# Reading a nanobody interface on acyl carrier protein

What is the target? It is bacterial acyl carrier protein, a small acidic protein that carries growing fatty-acid chains during their synthesis.

Target sequence: MEIANQVRAFITENFYLDDSFELKDKSSLLDTGVVDSTGMLELIAHIEGAFDIEIDDDEMIPENLDSIASAADFVKKKLAEKS

What does the binder hold on to? The site mixes grease with negative charge. Helices supply Leu30, Asp31, Thr32, Ser37, Thr38, Met40, Leu41, Ile44, Asp57, Pro62 and Glu63. Loops supply Gly33, Met60, Ile61, Leu65 and Asp66.

The binder is a nanobody, a single antibody domain, and it meets this site with its second and third binding loops, CDR2 and CDR3. Residues are numbered sequentially along each chain, not by an antibody scheme.

Starting design: QVQLQESGGGLVQAGGSLRLSCTTSGLELSDYLLSWFRQAPGEEREFVGAIRGRSGRTDYADSVKGRFTISRDNAKNTFYLQMNSLKTEDTAVYYCAAGRGILAFRVSAYDYWGQGTQVTVSS

Modelled complex:
């Protein structure tokens, strides 16, 4: 929940969202067009910095990063592995 | 079992148009990021553009934006590269690719590659 809120805040601050558009936690960031590939690279860099984790190339898949919910779950997993 | 095959390459004059096809088998296009790359002699593979199979959203390299269009026909398991206003600089071997990565411009995003088709643009 706290991680998901931080991810949502970054997206809403850095990418354009129509006032009528509702970005749900499970919405695909890429399929909805909220984030394109360049924007996804920026999101990954933000996540690495904000949570002090490293995301490997083979982890850059939709199951890990293509929604607020998926990204939050992925960050939780990476933080658990860190300690 | 997964196979990608390019077709439609050839010789074309500058300013002309050409349409490439990538016929696929063994995959469901709606689950994949689908892309075109190209490689001129002595150069690294260069990203041209991509389409998300589910949504149809596209990304393009700056060098081709406004001239090239990617589309797909999920029912035919085929996606396309329409190339207009061709320049001699577009001469290359063109590859189609499909993968589950999220960063369209990275080669590492793609699990499957075609064998390539030559496009030659003459002045």
């Amino acid at each position: 929940m706290e991680i998901a809120n931080q991810v949502r805040a970054f997206i809403t601050e850095n990418f354009y969202l129509d006032d009528s558009f509702e970005l749900k936690d499970k919405s695909s960031l890429l399929d909805t067009g909220v984030v394109d590939s360049t924007g996804m690279l920026e999101l990954i860099a933000h996540i690495e910095g904000a949570f002090d984790i490293e995301i490997d190339d083979d982890e850059m898949i939709p199951e890990n990063l293509d929604s607020i919910a998926s990204a939050a779950d992925f960050v939780k997993k990476k933080l658990a592995e860190k300690s | 079992q997964v196979q990608l095959q390019e077709s439609g390459g050839g010789l074309v004059q500058a300013g002309g148009s050409l349409r490439l096809s990538c016929t696929t088998s063994g995959l469901e296009l709606s689950d994949y990021l689908l892309s075109w790359f190209r490689q001129a002699p002595g150069e690294e593979r260069e990203f041209v553009g991509a389409i998300r199979g589910r949504s149809g959203r596209t990304d393009y390299a700056d060098s081709v934006k406004g001239r090239f269009t990617i589309s797909r026909d999920n029912a035919k398991n085929t996606f396309y590269l329409q190339m207009n206003s061709l320049k001699t600089e577009d001469t290359a071997v063109y590859y189609c690719a499909a993968g589950r990565g999220i960063l369209a411009f990275r080669v590492s995003a793609y699990d499957y590659w075609g064998q390539g088709t030559q496009v030659t643009v003459s002045s």

In CDR2 of this design, Arg52 rests against the target's Leu30, Arg54 and Ser55 lie against Asp31, Arg57 hydrogen-bonds to the backbone of Asp31 and Thr32, and Asp59 hydrogen-bonds to Ser37. In CDR3, Ile102 and Leu103 cover the greasy patch, Ala104 and Phe105 meet Ser37, and Arg106 forms a salt bridge with Asp57.

All structures here are modelled, and the binding effects, plausible as they may be, are predictions and not measurements. Each trial changes the running best, which at first is the starting design.

## Trial 1: arginine 52 to phenylalanine

Does the mutation arginine 52 to phenylalanine leave binding unchanged? Arg52 sits in the binder's CDR2, where its side chain lies against the target's Leu30. The mutation trades a long, positively charged side chain for an aromatic, uncharged one.

Result: Yes, binding is predicted to be about unchanged, and the running best stays as it was. Phe52 still covers Leu30. Nearby, the binder's Arg54 gains a salt bridge with Asp66, while Ala104 loses its backbone hydrogen bond to Ser37. A likely reason for the even score is that a large aromatic ring can replace arginine's contact with a greasy leucine.

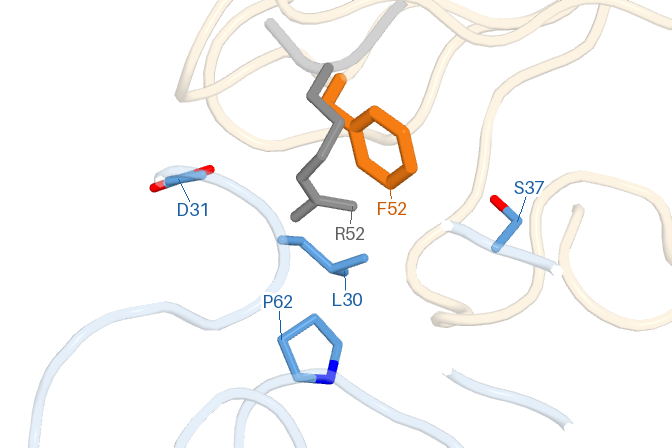
Arginine 52 (gray) to phenylalanine (orange), with the target's Leu30, Asp31, Ser37 and Pro62 in blue. Only one of the repeated predictions is pictured each time, with dashes for its possible hydrogen bonds; some don't hold up in repeat predictions, and the text doesn't count them.

## Trial 2: leucine 103 to phenylalanine

Is leucine 103 to phenylalanine an upgrade? Leu103 belongs to CDR3 and nestles among the target's Met40, Leu41, Ile44 and Met60. The replacement is also hydrophobic, but it is bulkier and aromatic.

Result: No, it is predicted to be a large downgrade, and the running best stays. The model no longer places the binder with confidence, so there are no new contacts to read. Perhaps the larger ring does not fit the space that leucine fills.

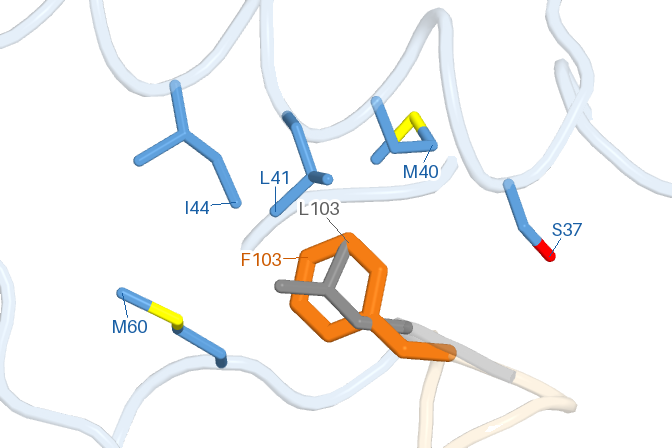
Leucine 103 to phenylalanine, with the target's Ser37, Met40, Leu41, Ile44 and Met60.

## Trial 3: leucine 103 to methionine

Comment on whether leucine 103 to methionine favours or disfavours binding to the target. The old residue is the same CDR3 leucine, set against Met40, Leu41, Ile44 and Met60. Methionine is hydrophobic too and close to leucine in size, but its chain is unbranched.

Result: It disfavours binding, and by a large margin, according to the prediction. The running best stays. Again the model offers no reliable placement. Hydrophobic character alone is evidently not enough in these predictions; side-chain shape may matter, though no contacts are available to confirm it.

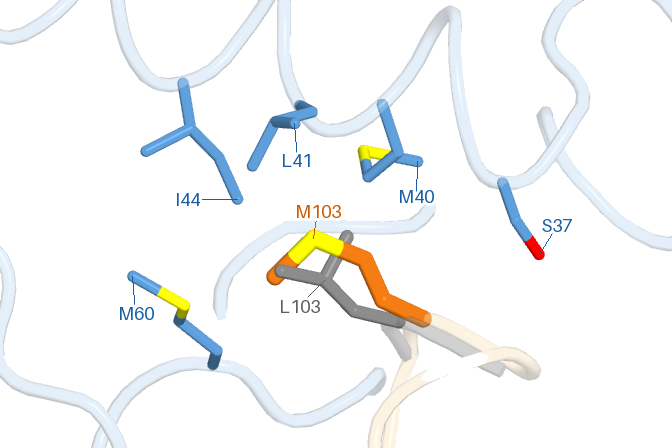
Leucine 103 to methionine, with the target's Ser37, Met40, Leu41, Ile44 and Met60.

## Trial 4: isoleucine 102 to leucine

Should isoleucine 102 to leucine be avoided? Ile102, in CDR3, lies at the centre of the greasy patch. It touches the target's Leu30, Met40, Met60, Ile61 and Leu65, and its backbone hydrogen-bonds with that of Met60. Leucine has the same size and the same hydrophobicity, with its branch in a different place.

Result: No, it is predicted to boost binding, and leucine 102 is carried forward in a new running best. Leu102 keeps all the old side-chain contacts and adds Pro62. Its neighbour Leu103 shifts, gaining Ser37 but losing Leu41 and Met60. The gain probably reflects leucine's different shape, which covers a little more of the patch.

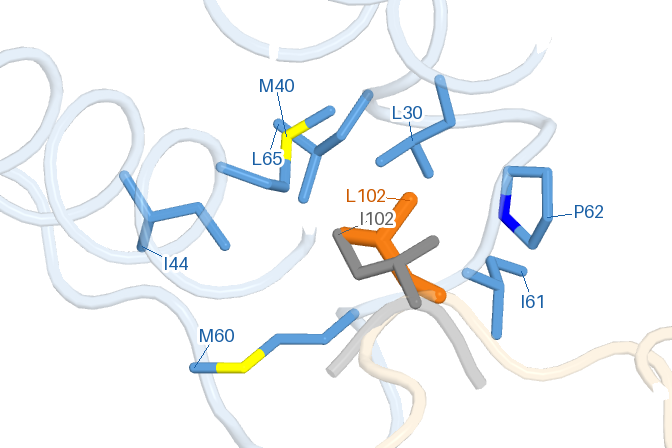
Isoleucine 102 to leucine, with the target's Leu30, Met40, Ile44, Met60, Ile61, Pro62 and Leu65.

## Trial 5: arginine 52 to glycine

Does arginine 52 to glycine leave binding unchanged? We return to the CDR2 arginine that lies over the target's Leu30. Glycine has no side chain at all, so this mutation removes everything arginine offers beyond the backbone.

Result: No, binding is predicted to go down, and far down. The running best stays. The modelled complex is too uncertain to give contacts. The simplest inference is that Leu30 loses its cover, since glycine has nothing to put there.

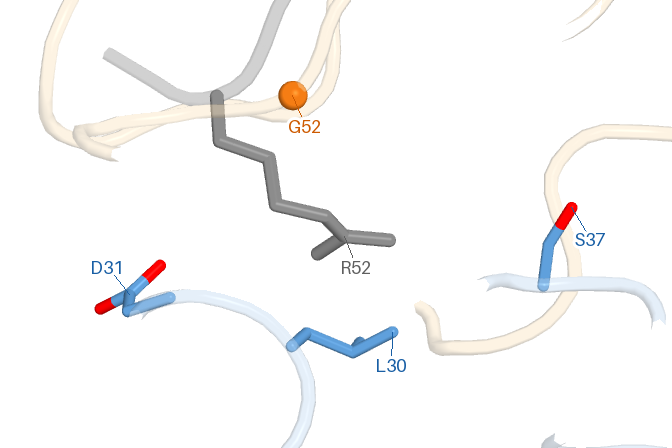
Arginine 52 to glycine, with the target's Leu30, Asp31 and Ser37.

## Trial 6: glycine 101 to histidine

Is glycine 101 to histidine an upgrade? Gly101 sits in CDR3 just before Leu102 and makes only slight contact with the target's Pro62. Histidine brings a polar aromatic ring to a spot that had no side chain.

Result: Yes, it is a predicted upgrade, and histidine 101 joins leucine 102 in the new running best. His101 hydrogen-bonds to both the side chain and the backbone of Asp57, and it rests against Met60. Leu102 also gains contact with Asp66, and Leu103 regains Leu41. The likely reason is that a polar ring can serve an acidic residue and a greasy one together.

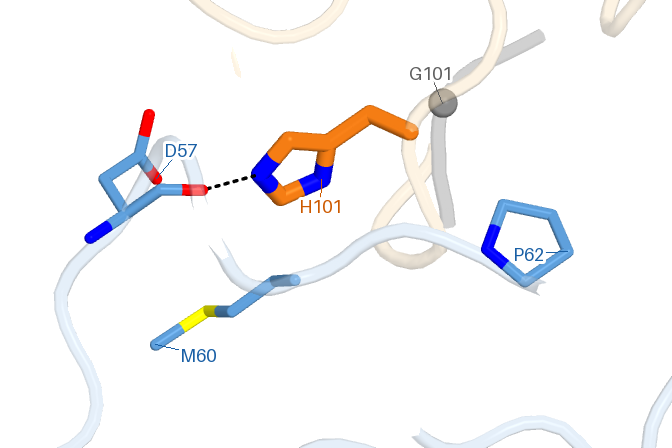
Glycine 101 to histidine, with the target's Asp57, Met60 and Pro62.

## Trial 7: serine 108 to histidine

Comment on whether serine 108 to histidine favours or disfavours binding to the target. Ser108, near the end of CDR3, hydrogen-bonds to the target's Asp57, the same acid that His101 now engages. Histidine can also form hydrogen bonds, but it is much larger.

Result: It disfavours binding, the model predicts, and the running best stays. His108 only grazes Asp57 and the hydrogen bond is gone. Leu102 also loses its contact with Asp66. Serine's small size probably suits this place better than a bulky ring.

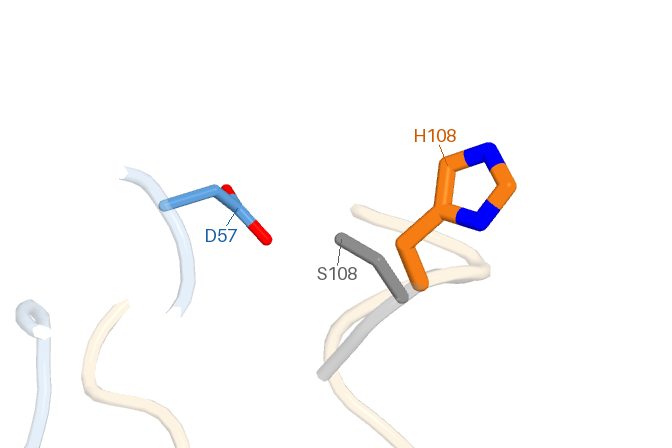
Serine 108 to histidine, with the target's Asp57.

## Trial 8: arginine 52 to lysine

Should arginine 52 to lysine be avoided? In the running best, Arg52 covers Leu30 and also hydrogen-bonds to the target's Ser37. Lysine keeps the positive charge and much of the length.

Result: Yes, binding is predicted to drop, and by a large amount. The running best stays. Lys52 still covers Leu30 and even forms a salt bridge with Asp31, but the hydrogen bond from position 52 to Ser37 is lost. Asp59 picks up one to the backbone of Ser37. These contacts do not explain so large a drop. They do warn us that a new salt bridge is no guarantee of a better prediction.

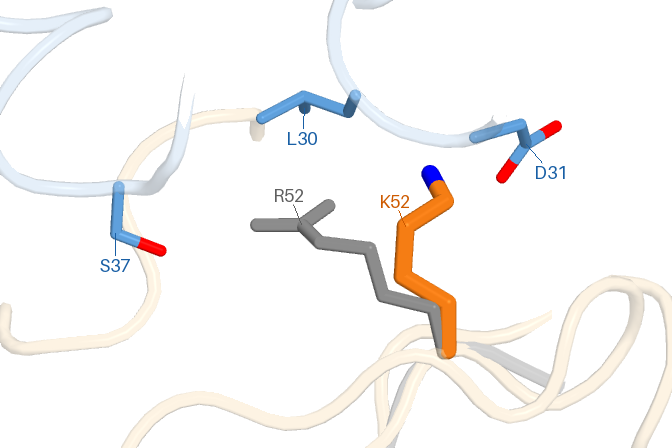
Arginine 52 to lysine, with the target's Leu30, Asp31 and Ser37.

## Trial 9: arginine 100 to glutamate

Does arginine 100 to glutamate leave binding unchanged? Arg100 stands early in CDR3 and forms a salt bridge with the target's Glu63. The mutation reverses its charge.

Result: No, binding is predicted to go down, and the running best stays. Glu100 now sits near Glu63, negative beside negative. The probable reason is plain electrostatics: an attraction has become a repulsion.

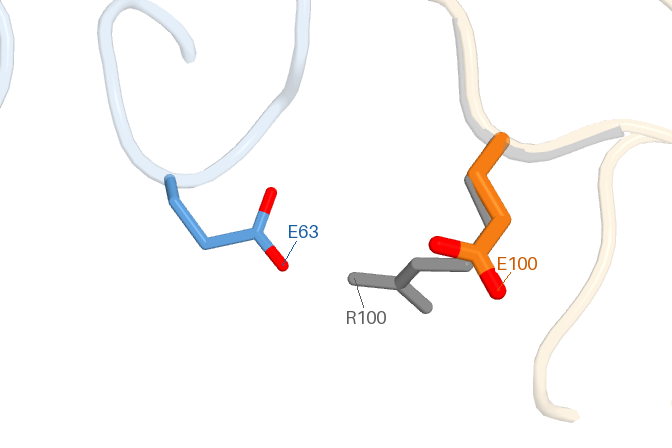
Arginine 100 to glutamate, with the target's Glu63.

## Trial 10: serine 55 to glutamate

Is serine 55 to glutamate an upgrade? Ser55, in CDR2, touches the target's Asp31 and hydrogen-bonds to it. Glutamate is longer and negatively charged, and it would face an acid.

Result: No, it is more of a sidegrade, with predicted binding about the same, so the running best stays. Glu55 remains against Asp31 and hydrogen-bonds to it through its own backbone, as does Arg54. In exchange, Arg52 loses its hydrogen bond to Ser37, and Leu102 loses Leu30 and Asp66. The new backbone hydrogen bonds may offset the like charges.

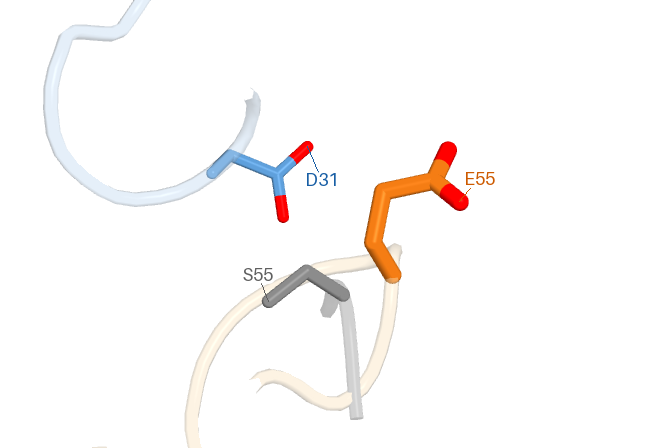
Serine 55 to glutamate, with the target's Asp31.

## Trial 11: aspartate 59 to serine

Comment on whether aspartate 59 to serine favours or disfavours binding to the target. Asp59 closes the CDR2 contact region and lies near the target's Asp36, another negative charge. Serine is smaller and neutral, so it removes that clash of charges.

Result: It disfavours binding, by the model's estimate, and the running best stays. Ser59 makes no lasting contact with the target. Arg52 gains a salt bridge with Asp31 but gives up its hydrogen bond to Ser37. Relief from the like charge does not pay off here, and the contacts do not clearly say why.

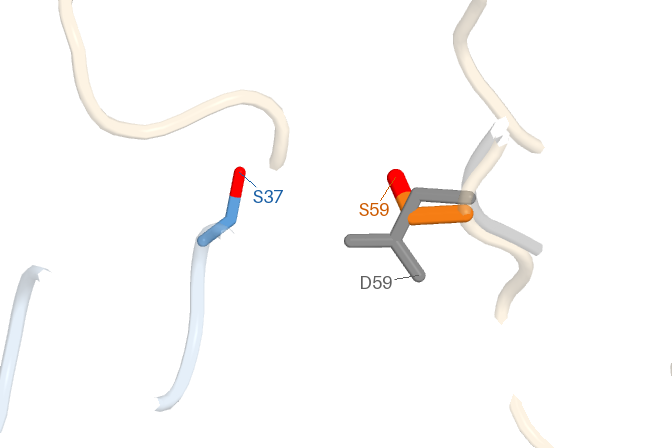
Aspartate 59 to serine, with the target's Ser37.

## Trial 12: alanine 104 to glycine

Should alanine 104 to glycine be avoided? Ala104 lies in the middle of CDR3, and its backbone hydrogen-bonds to the target's Ser37. Glycine also has a backbone to offer, and it lacks only alanine's small methyl group.

Result: Yes, binding is predicted to drop sharply, and the running best stays. The model cannot settle on a trustworthy arrangement of the complex. Glycine is the most flexible residue, so a looser loop is a reasonable guess at the cause.

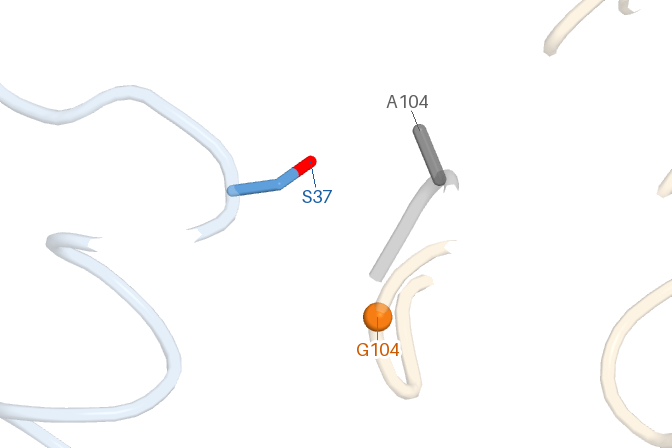
Alanine 104 to glycine, laid onto the earlier design's pose, with the target's Ser37.

## Trial 13: serine 108 to proline

Does serine 108 to proline leave binding unchanged? Ser108 still hydrogen-bonds to the target's Asp57. Proline is rigid and has no polar group on its side chain.

Result: No, binding is predicted to go down by a wide margin, and the running best stays. No dependable pose emerges. Proline's side chain cannot replace the hydrogen bond to Asp57, which is the likely loss, as it may be with histidine at this position.

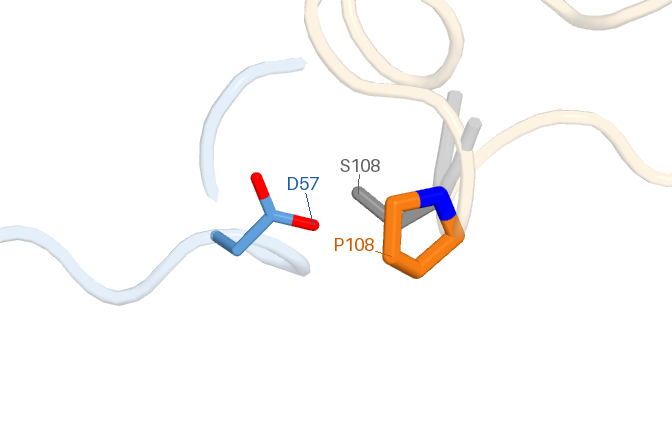
Serine 108 to proline, laid onto the earlier design's pose, with the target's Asp57.

## Trial 14: arginine 52 to serine

Is arginine 52 to serine an upgrade? Arg52 covers Leu30 and hydrogen-bonds to Ser37 on the target. Serine can form hydrogen bonds, but it is far shorter and carries no charge.

Result: No, it is a large downgrade by prediction, and the running best stays. The model's placement is too unsure to yield contacts. Serine is probably too small to cover Leu30, much as glycine is.

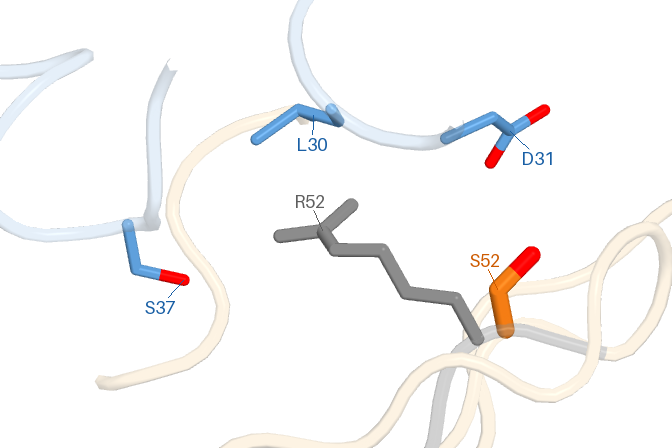
Arginine 52 to serine, with the target's Leu30, Asp31 and Ser37.

## Trial 15: serine 55 to threonine

Comment on whether serine 55 to threonine favours or disfavours binding to the target. Ser55 touches Asp31 and hydrogen-bonds to it. Threonine keeps the hydroxyl group and adds a methyl.

Result: It disfavours binding in the prediction, and the running best stays. Thr55 still touches Asp31, but without the hydrogen bond. Leu102 also loses Leu30 and Asp66, yet it loses the same two with glutamate at 55, where binding holds level. The missing hydrogen bond to Asp31 is therefore the better suspect, though only a suspect.

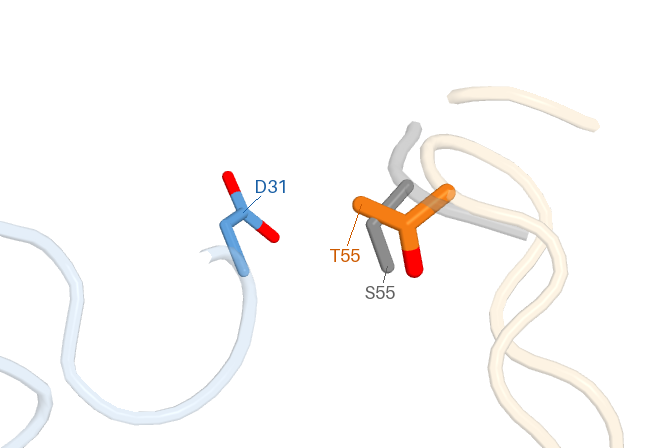
Serine 55 to threonine, with the target's Asp31.

## Trial 16: alanine 104 to proline

Should alanine 104 to proline be avoided? Ala104 reaches the target's Ser37 through a backbone hydrogen bond. Proline is larger, and its ring stiffens the chain.

Result: No, it is predicted to boost binding, and proline 104 joins leucine 102 and histidine 101 in the new running best. Pro104 rests against Ser37 in place of the old hydrogen bond. Arg54 gains contact with Asp31, while Ser55 loses its hydrogen bond there. A stiffer loop may be the reason, which would also fit the poor showing of flexible glycine.

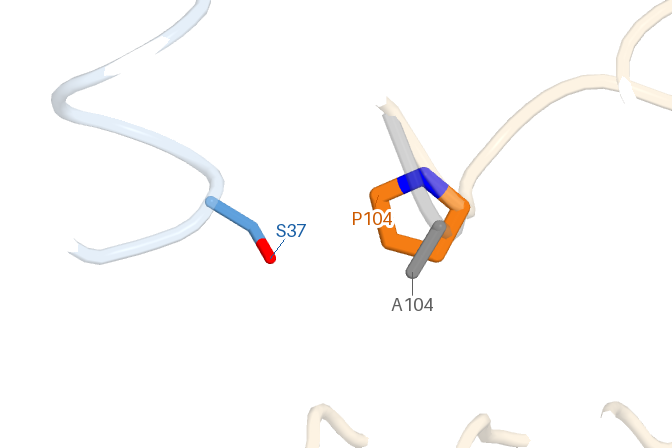
Alanine 104 to proline, with the target's Ser37.

## Trial 17: leucine 102 to glutamine

Does leucine 102 to glutamine leave binding unchanged? Leu102 now touches Leu30, Met40, Met60, Ile61, Pro62, Leu65 and Asp66, and its backbone pairs with that of Met60. Glutamine is of similar size but polar.

Result: No, binding is predicted to go down severely, and the running best stays. The modelled complex loses its definition. The likely reason is polarity: glutamine's amide is poorly suited to such greasy surroundings.

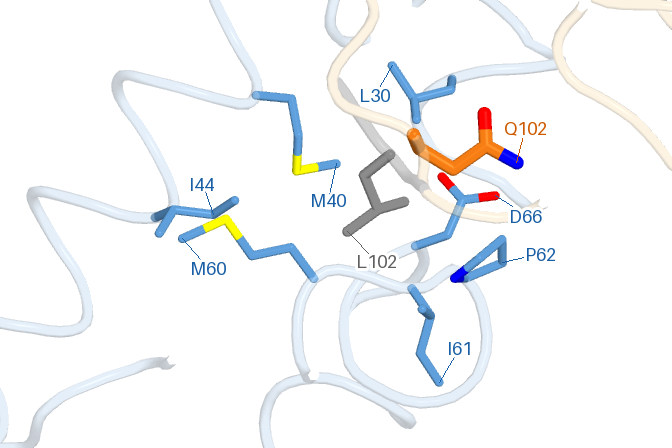
Leucine 102 to glutamine, laid onto the earlier design's pose, with the target's Leu30, Met40, Ile44, Met60, Ile61, Pro62 and Asp66.

## Trial 18: arginine 52 to methionine

Is arginine 52 to methionine an upgrade? Arg52 holds its two partners, Leu30 by contact and Ser37 by hydrogen bond. Methionine is long and hydrophobic, but it has no charge.

Result: No, the prediction is a large downgrade, and the running best stays. Met52 covers Leu30 and touches Asp31. Ser55 regains its hydrogen bond to Asp31 and Arg57 touches that residue, while Arg54 no longer does. The hydrogen bond from position 52 to Ser37 is gone, but the contacts as a whole do not account for the size of the fall.

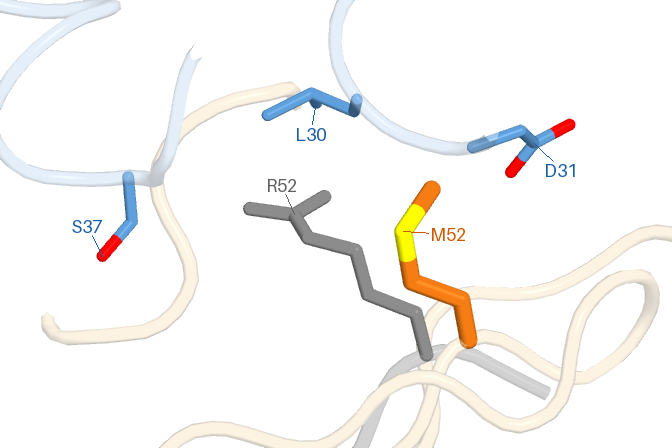
Arginine 52 to methionine, with the target's Leu30, Asp31 and Ser37.

## Trial 19: arginine 100 to proline

Comment on whether arginine 100 to proline favours or disfavours binding to the target. Arg100 still forms its salt bridge with Glu63. Proline is uncharged, shorter and rigid.

Result: It disfavours binding, and strongly, in the prediction. The running best stays. Pro100 makes only faint contact with Ile61 and Pro62. Loss of the salt bridge is a likely part of the cause, but it does not explain why proline fares worse than the charge-reversing glutamate.

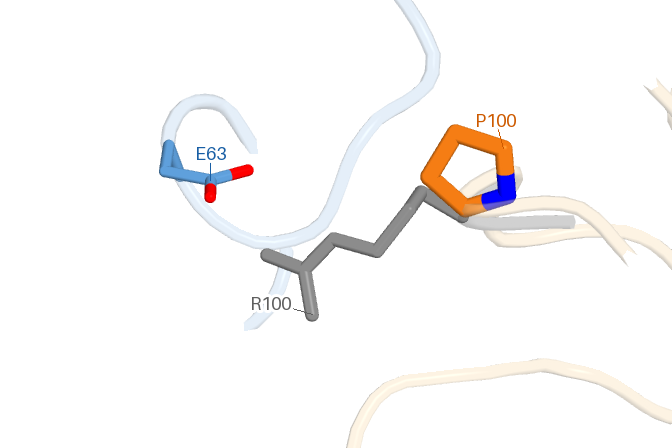
Arginine 100 to proline, with the target's Glu63.

## The final design

Which design stands at the end? It is the one with leucine 102, histidine 101 and proline 104, and its predicted binding is far better than that of the starting design. Its modelled interface is confident.

Final design: QVQLQESGGGLVQAGGSLRLSCTTSGLELSDYLLSWFRQAPGEEREFVGAIRGRSGRTDYADSVKGRFTISRDNAKNTFYLQMNSLKTEDTAVYYCAAGRHLLPFRVSAYDYWGQGTQVTVSS

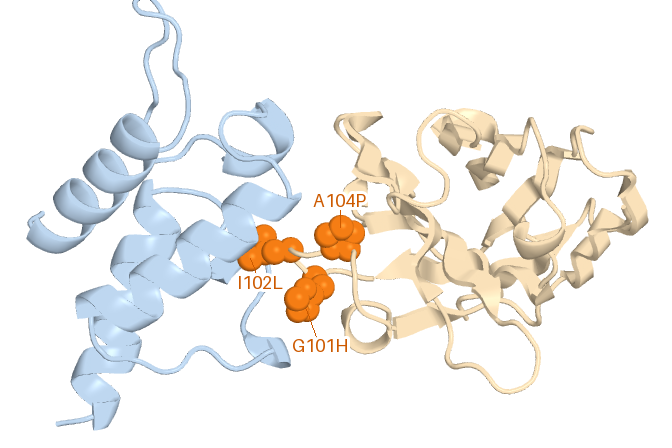
The whole final complex, with the target in pale blue, the binder in pale orange and the side chains that differ from the start as orange spheres.

## What this target wants from a binder

Which positions carry the interface? The predictions favor a hydrophobic centre in CDR3. Position 102 wants leucine, with isoleucine second and polar glutamine to be avoided. Position 103 wants leucine specifically, since both phenylalanine and methionine fare far worse.

What belongs around that centre? Polar and positive groups that answer the target's acids. Histidine at 101 and a small serine at 108 both serve Asp57, and arginine at 100 pairs with Glu63. Arg106 also forms a salt bridge with Asp57, though no trial tests it. Proline suits position 104, where glycine does badly, but it fails at 100 and 108, so its value depends on the place.

And CDR2? Arginine is the safest choice at 52. Phenylalanine matches it in the starting design, but glycine, serine, lysine and methionine all fall far behind, and no single contact explains the whole pattern. At 55, serine and glutamate score alike while threonine is worse. The hydrogen bond to Asp31 may matter there, yet the final design does without it. Aspartate at 59 is better kept than changed to serine, despite the acid nearby.

What should we avoid? The predictions disfavor polar groups in the greasy centre, negative charge facing Glu63, and the assumption that similar side chains are interchangeable.